The target is the EDD domain protein, DegV family, from Erysipelotrichaceae.

Target sequence: MIRLISDSSTLYSIEEGKALPCDITPLCVTINGKTYREFEEIDAETFLGLIKAGYIPSSSQPSMGELVELFEKYPDDEILVISMADGLSGTYQTAEAARQHTEHPERIHVVNSQTLCGPHRYLVDLAARLIRDGRQIEEILETLQNKIATSLSFLLPQDFSYLKRGGRCTPVAAAMGGLLKLQPIMIQAEEGRRLEKFGVGRSFDAAIKSVLGKLEEHVQNARVQISVSHAFSKDQADKILAKVKDRFPNAECVMYDLSCAFITQGGPRCIAIQSIEL

Starting minibinder, 74 residues: SLFDEILKDYDLIDKEEWYSVRLNLPQYIYVFRHRETGGLKIVMAYFDDDGNSVKIKIAEGDADGNLLKSYYYN

The structures and binding effects described here were inferred by computation, not observed in experiments.

## Valine 31 to histidine

Binder Val31, on the second strand, rested against Gly49 in a target helix. When it was swapped for histidine, predicted affinity fell sharply. No reliable bound structure emerged, so the cause is uncertain. Glycine lets a partner come very close, and there may have been no room for a ring.

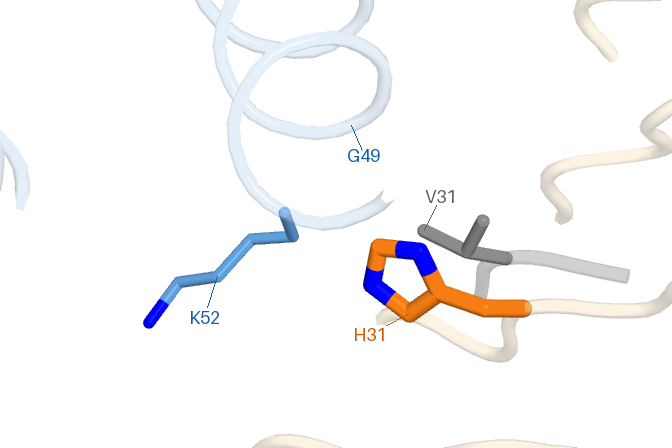
Valine 31 to histidine near target Gly49 and Lys52, with the old side chain gray, the new one orange and target residues blue. Here and below, any dashes link polar atoms that lie close in one sampled model; only those that persist from model to model count as bonds in the text.

## Isoleucine 29 to lysine

On the same strand, lysine replaced Ile29, which lay against target Glu45. The calculation strongly disfavored this mutant and could not place it on the target with confidence. Although lysine can pair with glutamate, the site probably depended on isoleucine's branched, nonpolar shape.

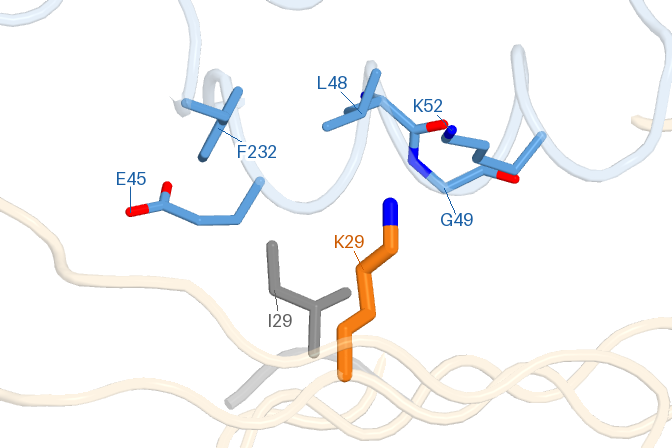
Isoleucine 29 to lysine, with target Glu45, Leu48, Gly49, Lys52 and Phe232.

## Methionine 44 to threonine

Met44, on the binder's third strand, touched target Glu45 and Thr46. With threonine there, the mutant was predicted to bind far more tightly, and it became the template. Thr44 kept only the Glu45 contact, so added contacts did not explain the gain. A short, beta-branched residue may have suited the strand and fitted against the helix more easily.

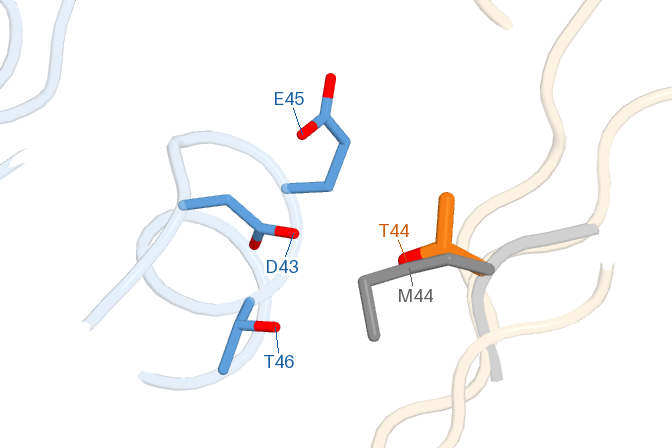
Methionine 44 to threonine beside target Asp43, Glu45 and Thr46.

## Isoleucine 42 to alanine

Binder Ile42 nestled against target Thr46, Gly49 and Leu50. Trimming it to alanine lowered predicted affinity. The binder was modelled in a different pose, with Ala42 against target Leu180, which suggests that isoleucine's bulk had helped seat it on the original helix.

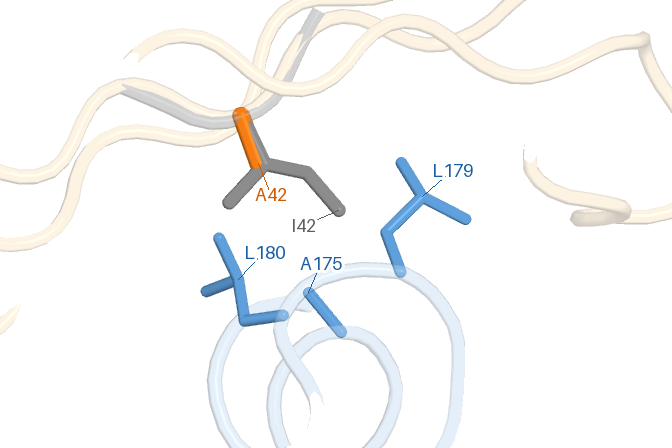
Isoleucine 42 to alanine, with the old binder laid onto the new pose near target Ala175, Leu179 and Leu180.

## Tyrosine 19 to leucine

Leucine took the place of Tyr19, a first-strand residue that leaned on target Lys234. Predicted affinity dropped steeply. Leu19 still reached Lys234, but binder Val21 lost touch with target His230, and binder Gln27 lost its hydrogen bond and packing with target Glu45. The aromatic ring may have kept the surrounding interface aligned.

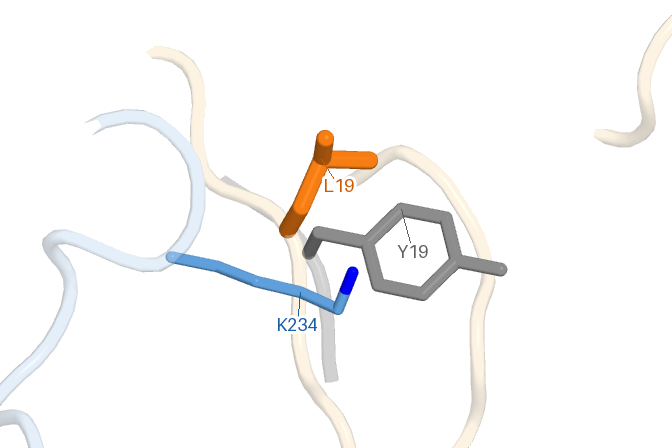
Tyrosine 19 to leucine next to target Lys234.

## Glutamine 27 to histidine

Gln27, on the binder's second strand, lay against target Glu45 and hydrogen-bonded to it. A swap to histidine left predicted affinity about the same, and the template was kept. His27 held the contact without the hydrogen bond, so that bond probably contributed little overall.

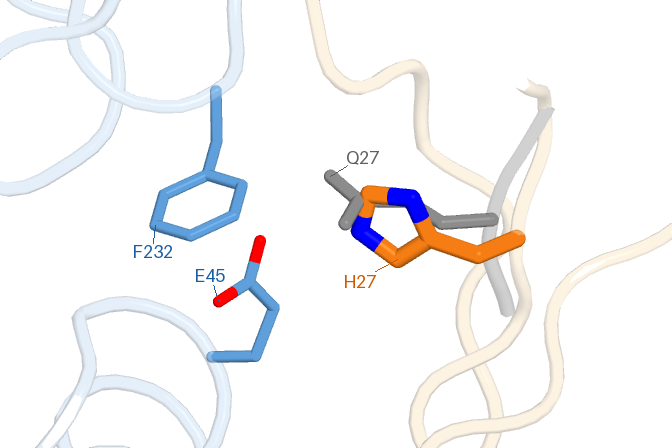
Glutamine 27 to histidine, with target Glu45 and Phe232.

## Glycine 65 to methionine

In a binder loop, Gly65 only grazed target Ile31, Tyr36, Leu50 and Tyr55. The methionine mutant was predicted to bind much more weakly. Met65 pressed against Tyr55, but the backbone hydrogen bonds from binder Ala63 to target Tyr55 and from binder Leu67 to target Tyr36 disappeared, as did Leu67's contact with target Leu50. The loop likely needed glycine's small size or flexibility to lie in place.

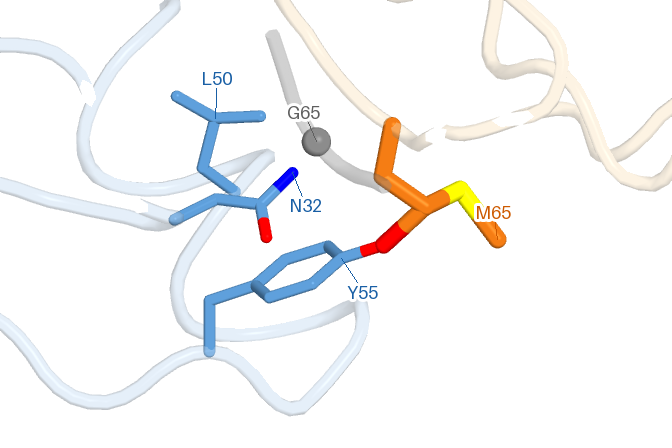
Glycine 65 to methionine among target Asn32, Leu50 and Tyr55.

## Alanine 63 to leucine

In the same loop, Ala63, whose backbone bonded to target Tyr55, was changed to leucine. The swap was heavily disfavored by the calculation. Leu63 found no lasting contact with the target, and binder Ala59 came away from target Thr46. The larger side chain may have shifted the loop, which would explain how a side-chain swap cost a backbone bond.

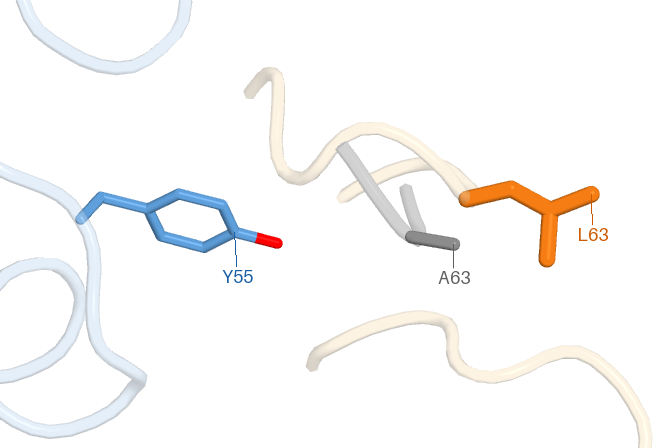
Alanine 63 to leucine near target Tyr55.

## Arginine 22 to lysine

Binder Arg22 reached from a loop to form a salt bridge with target Glu16, hydrogen-bond to the backbone of target Leu11 and rest on target Phe39. Its own backbone bonded to target Asp257. With lysine in its place, predicted affinity fell. The salt bridge and the Asp257 bond survived, but the Leu11 and Phe39 contacts did not. Charge alone apparently could not replace arginine's broad, flat guanidinium group.

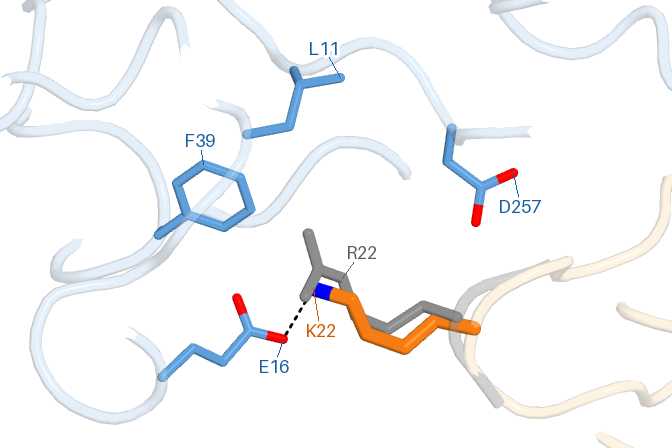
Arginine 22 to lysine, with target Leu11, Glu16, Phe39 and Asp257.

## Glutamine 27 to valine

Binder Gln27, still touching and hydrogen-bonding to target Glu45, was next swapped for valine. The calculation favored this mutant, which became the template and carried Thr44 with it. Val27 hardly reached Glu45, and binder Ile29 lost a contact with target Phe232. The contacts did not account for the gain, though valine's preference for strands may have steadied the binder's sheet.

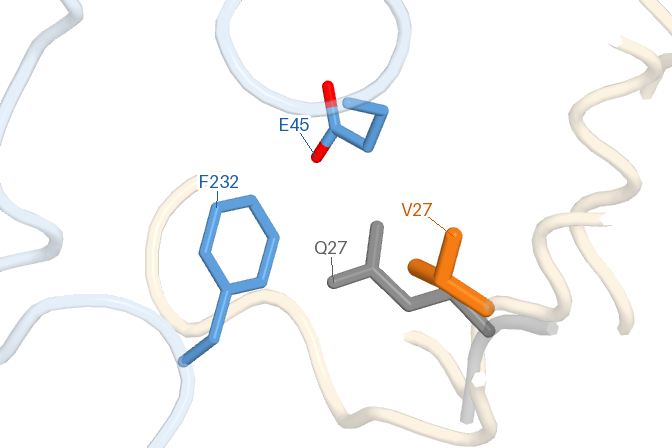
Glutamine 27 to valine near target Glu45 and Phe232.

## Arginine 33 to alanine

Arg33, on the binder's second strand, made hydrogen bonds to target Tyr55 and the backbone of target Ala53. Cutting it back to alanine caused a large fall in predicted affinity. Ala33 had no consistent partner on the target. A salt bridge appeared between binder Asp14 and target Lys52, but it seemingly could not make up for arginine's bonds.

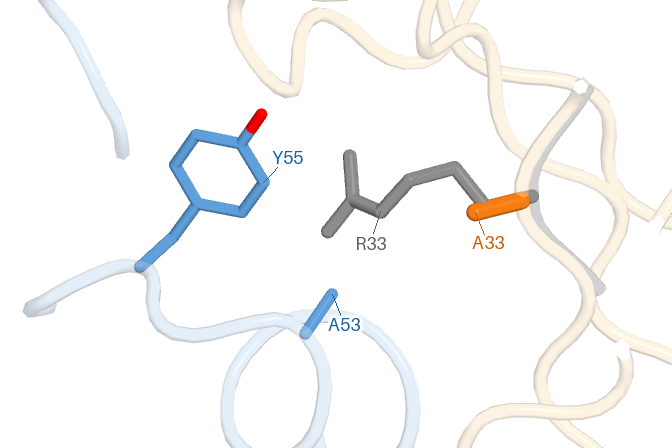
Arginine 33 to alanine beside target Ala53 and Tyr55.

## Tyrosine 19 to phenylalanine

This swap removed just the hydroxyl from binder Tyr19, the residue lying against target Lys234. Predicted affinity was essentially unchanged, so the template kept tyrosine. Phe19 stayed on Lys234, although binder Val21 again lost target His230. That loss alone was therefore unlikely to explain the leucine result, and the aromatic ring seemed to be what mattered.

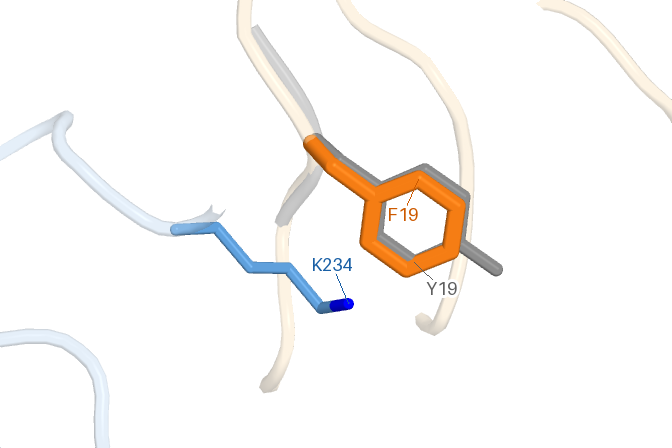
Tyrosine 19 to phenylalanine next to target Lys234.

## Serine 20 to aspartate

Ser20, on the binder's first strand, made only glancing contact with target Glu45 and Asp257. With aspartate there, the binder was predicted to bind far more weakly. Asp20 put a negative charge close to both acidic residues, making repulsion the likely cause.

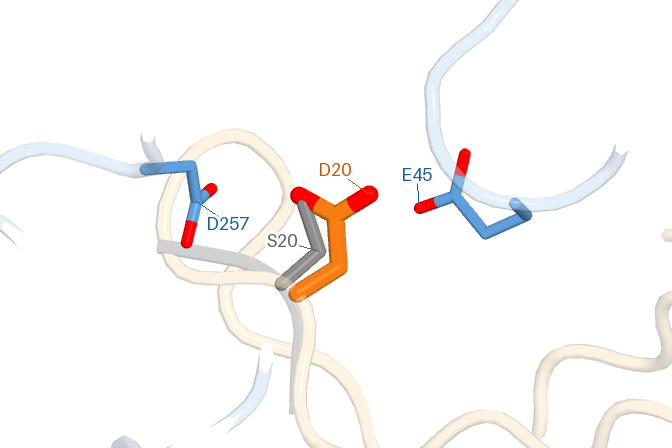
Serine 20 to aspartate, with target Glu45 and Asp257.

## Tryptophan 18 to histidine

Histidine replaced binder Trp18, whose large ring touched target Leu48, Phe232 and Arg269. Predicted affinity rose, and His18 joined Val27 and Thr44 in the template. The smaller ring gave up Leu48 and Arg269 but stayed against Phe232 and added a hydrogen bond to its backbone. That well-placed bond may have been worth more than the broader packing.

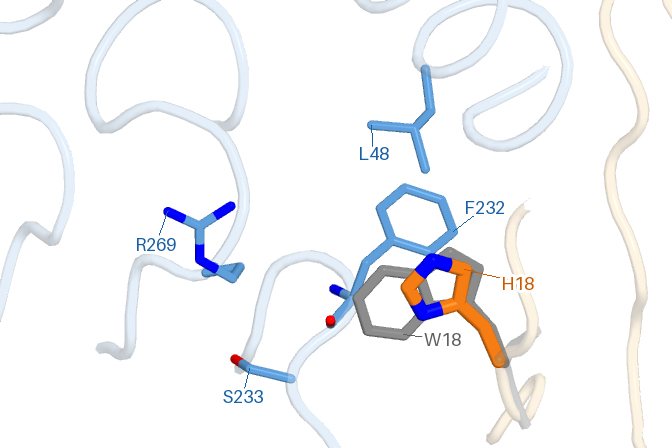
Tryptophan 18 to histidine among target Leu48, Phe232, Ser233 and Arg269.

## Isoleucine 29 to glutamate

Binder Ile29, resting on target Glu45, was changed to glutamate. The mutant was disfavored by the calculation. Glu29 kept that contact and bonded to the backbone of target Gly49, but binder His18 lost its bond to target Phe232, and binder Glu16 no longer packed against target Leu48 and Lys52. With both charges disfavored, position 29 appeared to prefer a nonpolar side chain.

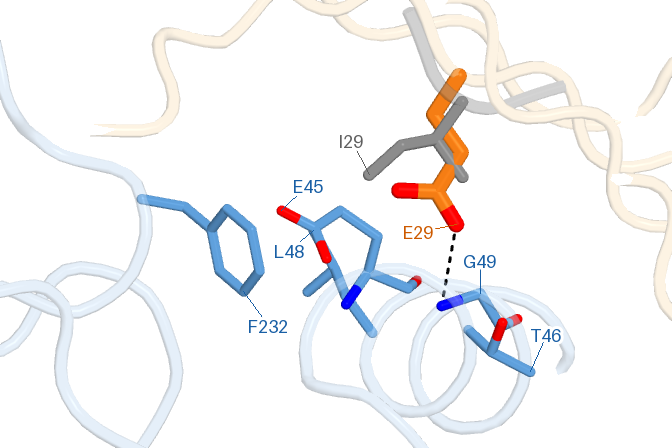
Isoleucine 29 to glutamate, with target Glu45, Thr46, Leu48, Gly49 and Phe232.

## Histidine 18 to valine

Binder His18 touched target Phe232 and hydrogen-bonded to its backbone. The valine mutant was predicted to bind more weakly. Val18 still met Phe232, but its side chain could not form the bond, supporting the idea that histidine's advantage lay in that polar contact.

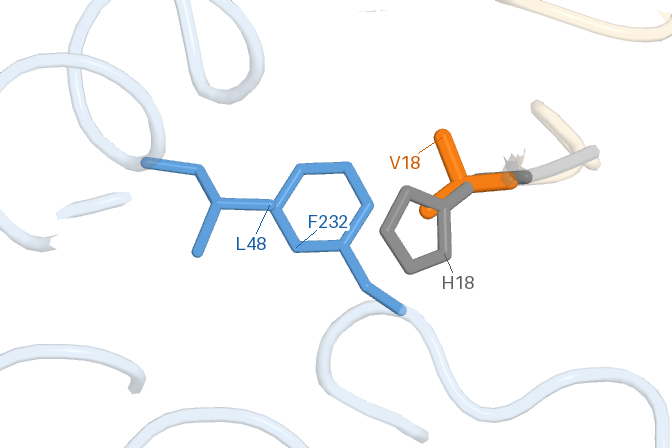
Histidine 18 to valine near target Leu48 and Phe232.

## Serine 20 to histidine

Binder Ser20, which just brushed target Glu45 and Asp257, was swapped for histidine. Predicted affinity declined. His20 formed hydrogen bonds to both residues, so the contacts offered no clear explanation. Fitting a bulky ring there, or stripping water from the two carboxylates, may have cost more than the bonds returned.

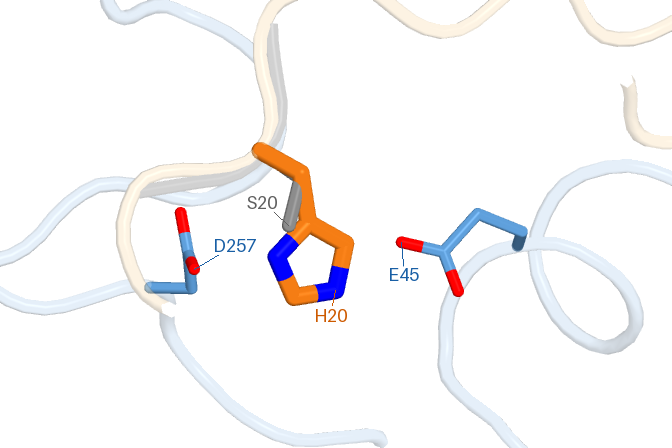
Serine 20 to histidine beside target Glu45 and Asp257.

## The final design and what the target wants

The best design of the series combined methionine 44 to threonine, glutamine 27 to valine and tryptophan 18 to histidine. It was predicted to bind far more tightly than the start, and its interface was modelled with confidence.

Final sequence: SLFDEILKDYDLIDKEEHYSVRLNLPVYIYVFRHRETGGLKIVTAYFDDDGNSVKIKIAEGDADGNLLKSYYYN

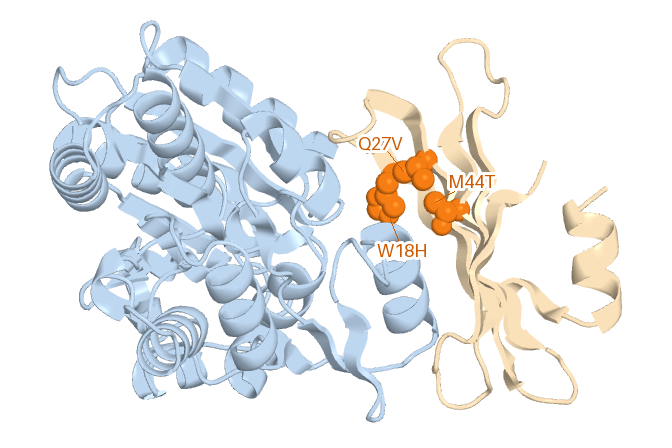
The whole final complex, with the target pale blue, the binder pale orange and the side chains that differ from the start as orange spheres.

Against the target helix carrying Glu45, Thr46, Gly49 and Leu50, the predictions favored uncharged, beta-branched binder residues: Ile29, Val31, Ile42 and Thr44, with Val27 at the margin. Near target Phe232 and Lys234, they favored a hydrogen-bonding histidine at binder position 18 and an aromatic ring at 19. Arginine was preferred at 22, facing target Leu11, Glu16 and Phe39, and at 33, facing target Ala53 and Tyr55. Small residues at binder positions 63 and 65 preserved the loop's backbone bonds to target Tyr55 and Tyr36.

The calculations argued against charge at binder position 29, extra bulk at 31, 63 or 65, trimming 33 or 42 to alanine, and replacing the small Ser20 with an acid or a histidine. A new contact did not by itself raise predicted affinity, especially when it came at the expense of neighboring ones.